# Side-chain choices in a minibinder against a DUF86 protein

The starting design was an 87-residue minibinder with three helices, modelled against a mostly helical surface of the DUF86 domain-containing protein from *Weissella confusa*.

Target sequence: MGEKLTNRPALSLILQYIDEANRTGEEARNDFAVFVQTATYYNSISMNIMTIGELVAQLSTNLKNLYTDIPWKQIIGMRNYFAHGYRVMTPADIWETYKSDLPALATVVNRILEETDAELLDAIADGRTHA

Starting binder sequence: MSKKKKKKKKNKNIEEFLDEYSEFLDEFEEFFNEQIKETIPDKKRRKEWKKSFKKQKKKMAKQYKELLELAFDDDEEGLKEFFKRRR

Backbone model:
Amino acid sequence: MGEKLTNRPALSLILQYIDEANRTGEEARNDFAVFVQTATYYNSISMNIMTIGELVAQLSTNLKNLYTDIPWKQIIGMRNYFAHGYRVMTPADIWETYKSDLPALATVVNRILEETDAELLDAIADGRTHA
Amino acid sequence: MSKKKKKKKKNKNIEEFLDEYSEFLDEFEEFFNEQIKETIPDKKRRKEWKKSFKKQKKKMAKQYKELLELAFDDDEEGLKEFFKRRR
């Protein structure tokens, strides 16, 4: 069982892996043909996406319940396609996730960090309630 | 409680996360190898892609370990600096 990440470090890690995917995409000149033909770029972006999905899955249920307008099940599902043996993630699917879903997730994560101070994030993770 | 006992407990928790991540990467490698049979017909090119994937997998496992250690220590500045120094 081990100790879980609290929400704030997990949100920070998500942003860092998104930044890494963006740097790789820039090295590929944000060109799909370069991405799909270059093993280093393809594998790096794919693994970053999978790692981001794992981190999102570790966010507390209390946090997810506070932000119900965020499609958490869809975001976690990005990881599940790879982990559960689905063939669904074609190179085009991976590219679309990188181009569209990761920026949207970054916007969401930044919104959470801006709207929710560190003390409240810790309380949400621990299940504590404020009066 | 001694510093040695506290470090041992902390390392044990990190090792659980690393084991789960390593199993996840191994499962991903298995599916990747099957997927490239369908999309890369040339055997020589498939071998190159398999090597590249395995190298990236090792890199990601080491990177995840370092990031987990920073996260467990609540070292937000260390997290931000980690990717700056990667180059």
């Amino acid at each position: 069982m081990g100790e879980k990440l609290t929400n704030r470090p997990a949100l920070s890690l998500i942003l860092q892996y998104i930044d890494e995917a963006n740097r790789t995409g820039e090295e590929a000149r944000n060109d799909f043909a370069v991405f799909v033909q270059t093993a280093t770029y393809y594998n790096s972006i794919s693994m970053n996406i999978m790692t981001i999905g794992e981190l999102v899955a570790q966010l507390s249920t209390n946090l997810k319940n506070l932000y119900t307008d965020i499609p958490w099940k869809q975001i976690i599902g990005m990881r599940n396609y790879f982990a559960h043996g689905y063939r669904v993630m074609t190179p085009a699917d991976i590219w679309e996730t990188y181009k569209s879903d990761l920026p949207a997730l970054a916007t969401v994560v930044n919104r959470i960090l801006e709207e929710t101070d560190a003390e409240l994030l810790d309380a949400i993770a621990d299940g504590r309630t404020h009066a | 409680m001694s510093k040695k006992k506290k470090k041992k407990k902390k390392n044990k928790n990190i090792e659980e996360f690393l084991d789960e991540y390593s199993e996840f990467l191994d499962e991903f490698e298995e599916f990747f190898n099957e997927q490239i049979k369908e999309t890369i017909p040339d055997k020589k090119r498939r071998k190159e892609w398999k090597k590249s994937f395995k190298k990236q997998k090792k890199k990601m496992a080491k990177q995840y370990k370092e990031l987990l250690e920073l996260a467990f220590d609540d070292d937000e500045e260390g997290l931000k600096e980690f990717f700056k120094r990667r180059r």

The binder's first helix laid F17, Y21, F24 and F28 along a surface that included target K4, T51, M50 and F82. Its second helix placed W49 against target Y42, gathered F53, Q56 and M60 around target M47, and reached target L13 through L67 and A71. The third helix added a salt bridge from E76 to target R8.

All structures and binding effects here are computed estimates that experiments would have to confirm. Each candidate was made from, and compared with, the reference, meaning the best design up to that point. Substitutions were always in the binder.

## 1. F53→L

F53→L, in the second helix, was predicted to bind more weakly than the starting design. The phenylalanine had rested against target N43 and M47, whereas the leucine variant could not be placed reliably. Leucine is also hydrophobic, so the ring's size or flat shape may have mattered.

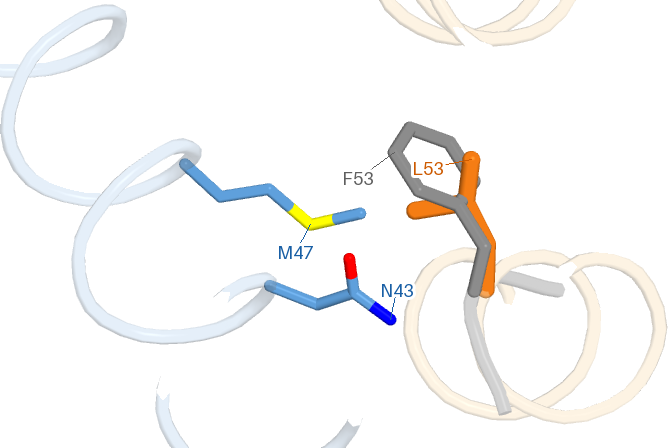
F53→L laid onto the earlier design's pose, with the old side chain gray, the new one orange, and target N43 and M47 blue. Throughout, dashed lines are the polar contacts of just the one model drawn; the text follows the consensus of the predictions, so the two can differ.

## 2. E76→Q

The third-helix substitution E76→Q was predicted to be neutral and was not kept. Removing the charge replaced the salt bridge to target R8 with only glancing contact with target R8 and S12. That ion pair apparently contributed little, as is common when water competes for the charges.

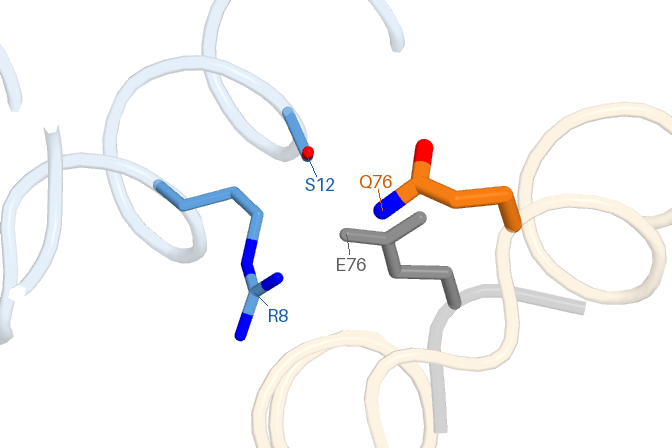
E76→Q beside target R8 and S12.

## 3. F24→Y + F53→M + R87→T

Together, F24→Y + F53→M + R87→T ranked worse. Binder F24 had contacted target M50, R79 and A83, F53 had met target N43 and M47, and the terminal R87 had no stable partner. The candidate had no dependable binding geometry. Candidate 1 made the loss of F53 a plausible cause, but the three effects could not be separated.

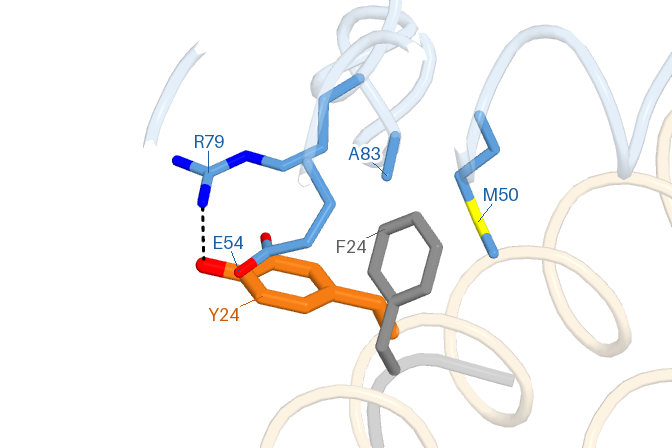
F24→Y with target M50, E54, R79 and A83.

## 4. K57→Q

Predicted affinity was lower with K57→Q. This second-helix lysine had only grazed target M47, yet the placement of the glutamine variant was uncertain. The contacts did not explain the result.

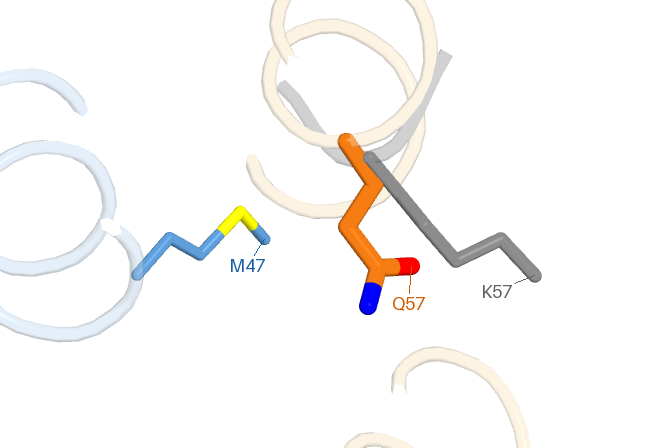
K57→Q superimposed on the earlier design's pose, near target M47.

## 5. Q56→S

Q56→S was predicted to be deleterious, leaving the starting design as the reference. Glutamine had reached from the second helix to target N43, S44 and M47, and no reliable complex emerged with serine. The shorter side chain probably could not span that gap.

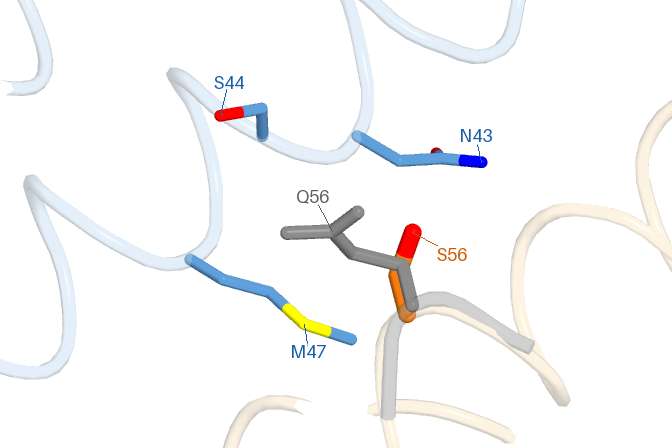
Q56→S facing target N43, S44 and M47.

## 6. F17→H

With F17→H, the binder was predicted to bind more tightly, and this candidate became the reference. In the first helix, phenylalanine had lain against target K4 and Q58, while histidine formed a hydrogen bond to the backbone of target E3. A ring with polar nitrogens appeared to suit this polar region near the target's N-terminus better than a hydrocarbon ring did.

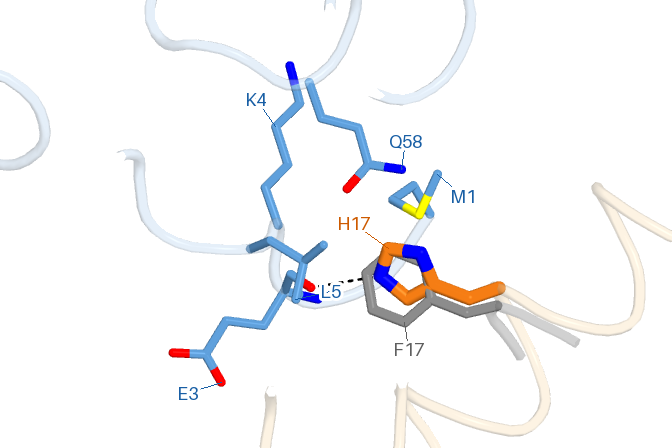
F17→H among target M1, E3, K4, L5 and Q58.

## 7. L67→I

L67→I ranked worse than the new reference. Leucine in the second helix had touched both target L13 and Y17, but isoleucine kept only the first. Elsewhere, binder L79 gained contact with target L13, and binder F83 lost contact with target E20. Isoleucine branches closer to the backbone, which may have disturbed the helix or its local packing despite the unchanged volume.

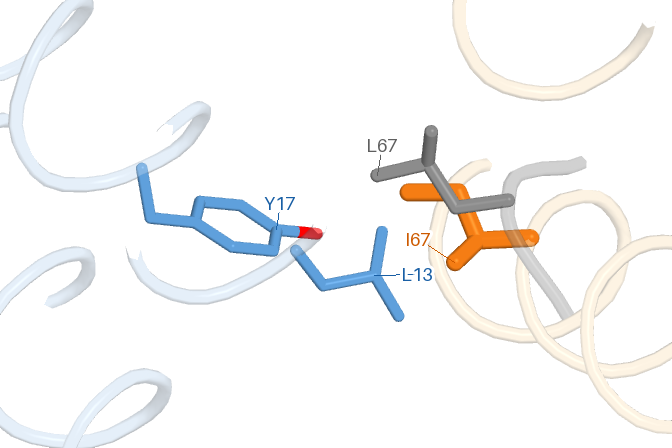
L67→I next to target L13 and Y17.

## 8. E20→L

The first-helix substitution E20→L lowered predicted affinity. Binder E20 had sat close to the similarly charged target E54, so removing its charge might have looked helpful, but the leucine variant had no well-defined position on the target. The contacts offered no explanation. An apparent repulsion was thus a poor guide to what could be replaced.

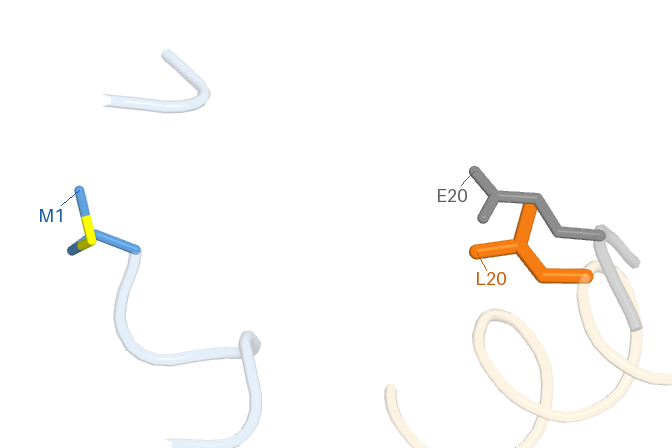
E20→L shown with target M1.

## 9. F28→N

F28→N was predicted to bind more weakly. From the first helix, the ring had covered target S46, M47 and F82, and without it the modelled arrangement became unreliable. Small, polar asparagine was probably a poor partner for the methionine and aromatic surfaces of this patch.

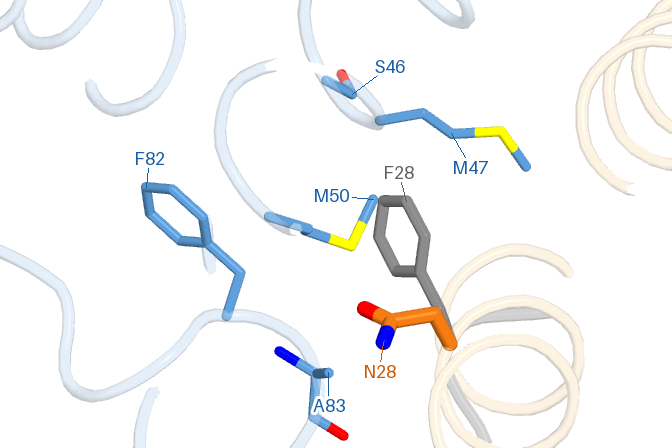
F28→N with target S46, M47, M50, F82 and A83.

## 10. Y21→N

Y21→N ranked far worse, and the reference still carried only F17→H. This first-helix tyrosine had both pressed against target T51 and hydrogen-bonded to it. The asparagine variant could not be positioned with any certainty. Asparagine can form hydrogen bonds too, but it presumably lacked the reach and broad surface to do both jobs.

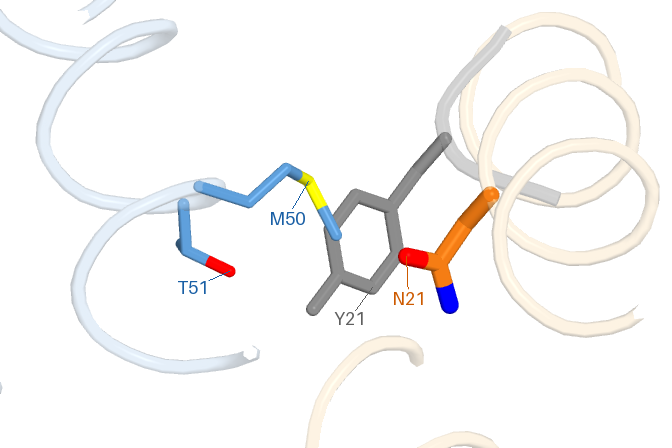
Y21→N beside target M50 and T51.

## 11. Q56→M

Predicted affinity was essentially unchanged by Q56→M, which was not retained. Methionine met target N43, S44 and M47 just as glutamine had, although binder N13 lost a hydrogen bond to target E3. Set beside the serine result, this suggested that length mattered more than polarity at binder position 56.

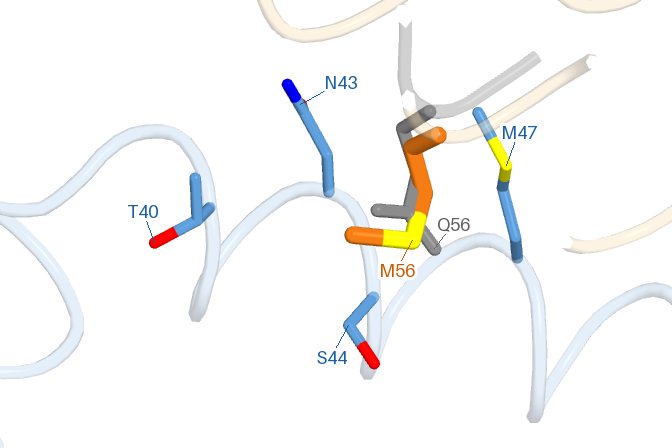
Q56→M facing target T40, N43, S44 and M47.

## 12. M60→F

M60→F was predicted to be beneficial and was carried forward. Methionine in the second helix had contacted target M47 and N48. Phenylalanine kept those partners and added target Y17 and S44, while binder Q56 lost contact with target N43. The broad, rigid ring likely filled the space between these target residues more completely.

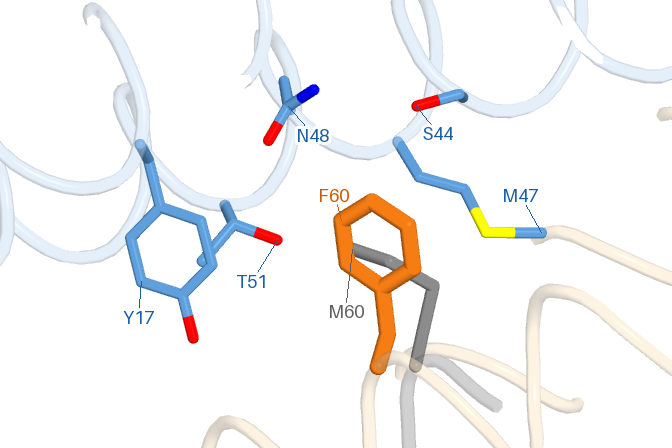
M60→F among target Y17, S44, M47, N48 and T51.

## 13. S52→D

Adding S52→D raised predicted affinity and gave a new reference. Serine in the second helix had scarcely reached target A39, T40 and N43. Aspartate settled against target A39 and T40 and hydrogen-bonded to target T40 and N43, and binder K57 gained packing against target M47. The carboxylate probably helped by bringing hydrogen-bond acceptors within range of these neutral polar groups.

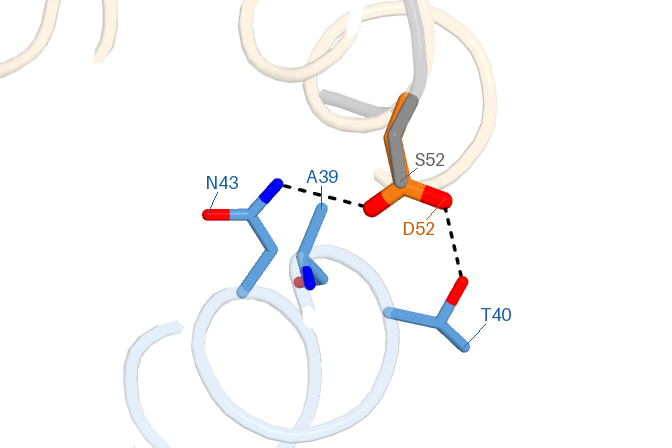
S52→D near target A39, T40 and N43.

## 14. Y64→E

Y64→E ranked about level with the reference, so tyrosine stayed. It had leaned from the second helix onto target Y17 and T51, whereas glutamate contacted and hydrogen-bonded to target Y17.

The changes spread further. Binder E20 gained packing and a salt bridge with target K4, and binder Q63 gained a hydrogen bond to target E20. Meanwhile, binder H17 lost its bond to the target E3 backbone, and binder F24 and Q56 lost contact with target A83 and M47, respectively. These gains and losses may have cancelled.

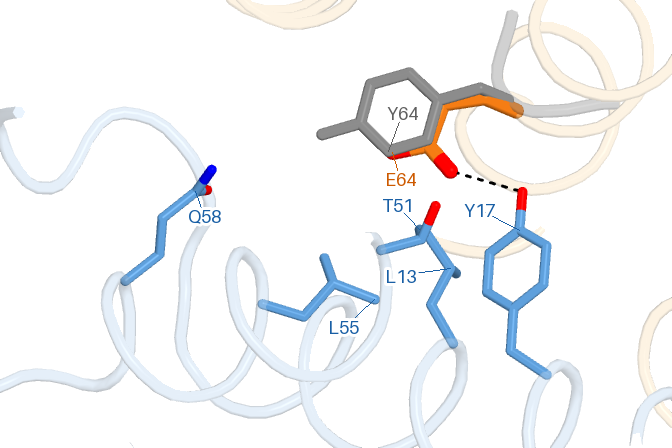
Y64→E with target L13, Y17, T51, L55 and Q58.

## 15. Q56→M

Made in a binder that now carried F60 and D52, Q56→M was again predicted to be neutral and was left out. Glutamine had touched target S44 and M47. Methionine reached target T40 and N43 as well, but binder K57 lost its packing against target M47. A wider footprint for one residue did not amount to a better interface overall.

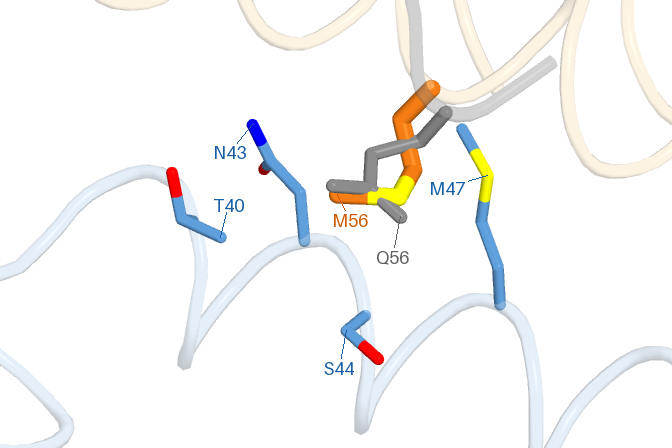
Q56→M alongside target T40, N43, S44 and M47.

## 16. F24→M

The F24→M candidate was predicted to bind more tightly and became the reference. Phenylalanine had lain against target M50, R79 and A83, while methionine lay against target E54 and R79. Further along the first helix, binder N13 gained a hydrogen bond to the backbone of target E3. A flexible side chain may have let this helix seat more comfortably, although the contacts alone did not establish that.

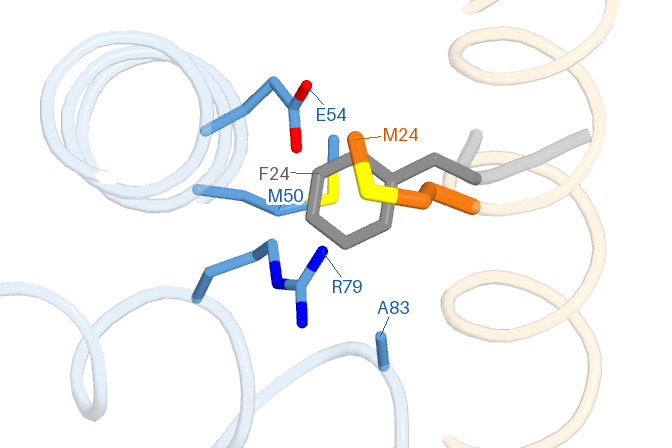
F24→M among target M50, E54, R79 and A83.

## 17. E27→D + K57→A + L67→A

The combination E27→D + K57→A + L67→A ranked better, and all three were kept. In the first helix, E27 had skimmed target F82, A83 and H84, and D27 skimmed only target F82. Binder A57 sat against target M47, which lysine had only brushed in the reference. Binder A67 retained just faint contact with target L13 and Y17, where leucine had packed.

Elsewhere, binder D52 gained a hydrogen bond to the target T40 backbone, Q56 regained target N43, and F83 reached target L13, while binder F31 lost target G85. Smaller side chains, including two helix-favoring alanines, may have allowed a closer fit. No single substitution could be credited, especially since other replacements at binder positions 57 and 67 had ranked worse alone.

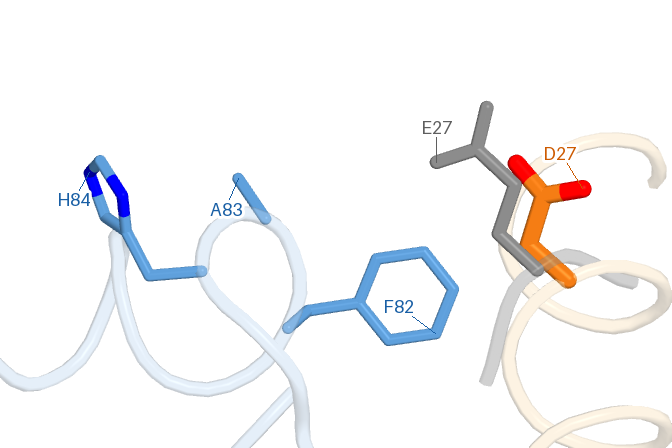
E27→D near target F82, A83 and H84.

## The final design

Candidate 17 was the best overall. It ranked far better than the starting design, and its interface was predicted with confidence. It carried F17→H + F24→M + E27→D + S52→D + K57→A + M60→F + L67→A.

Final binder sequence: MSKKKKKKKKNKNIEEHLDEYSEMLDDFEEFFNEQIKETIPDKKRRKEWKKDFKKQAKKFAKQYKEALELAFDDDEEGLKEFFKRRR

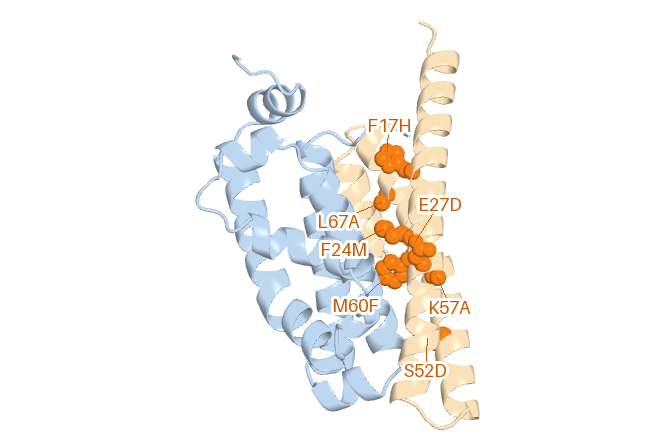
The whole final complex, with the target pale blue, the binder pale orange, and side chains that differ from the start as orange spheres.

## What this target wants from a binder

The predictions favored an aromatic core around target M47 and T51. Binder Y21 supplied packing and a hydrogen bond at target T51, while binder F28, F53 and F60 surrounded target M47. Beside them, binder position 56 appeared to need a long side chain, with glutamine and methionine serving about equally. Rings were not preferred everywhere, since methionine outranked phenylalanine at binder position 24, where it finally lay against target M50 and E54.

Around this core, the predictions favored hydrogen-bonding side chains: binder H17 for the backbone of target E3, and binder D52 for target T40 and N43. The smaller binder residues D27, A57 and A67 were supported only as a set. Binder position 64 tolerated glutamate, and the salt bridge from binder E76 seemed dispensable. Binder W49 lay along target V36 to A39 and Y42, but its contribution was never tested.

The predictions argued most strongly against asparagine in place of binder Y21. They also disfavored smaller side chains in the core, as in F28→N, F53→L and Q56→S, and the seemingly harmless single substitutions E20→L, K57→Q and L67→I.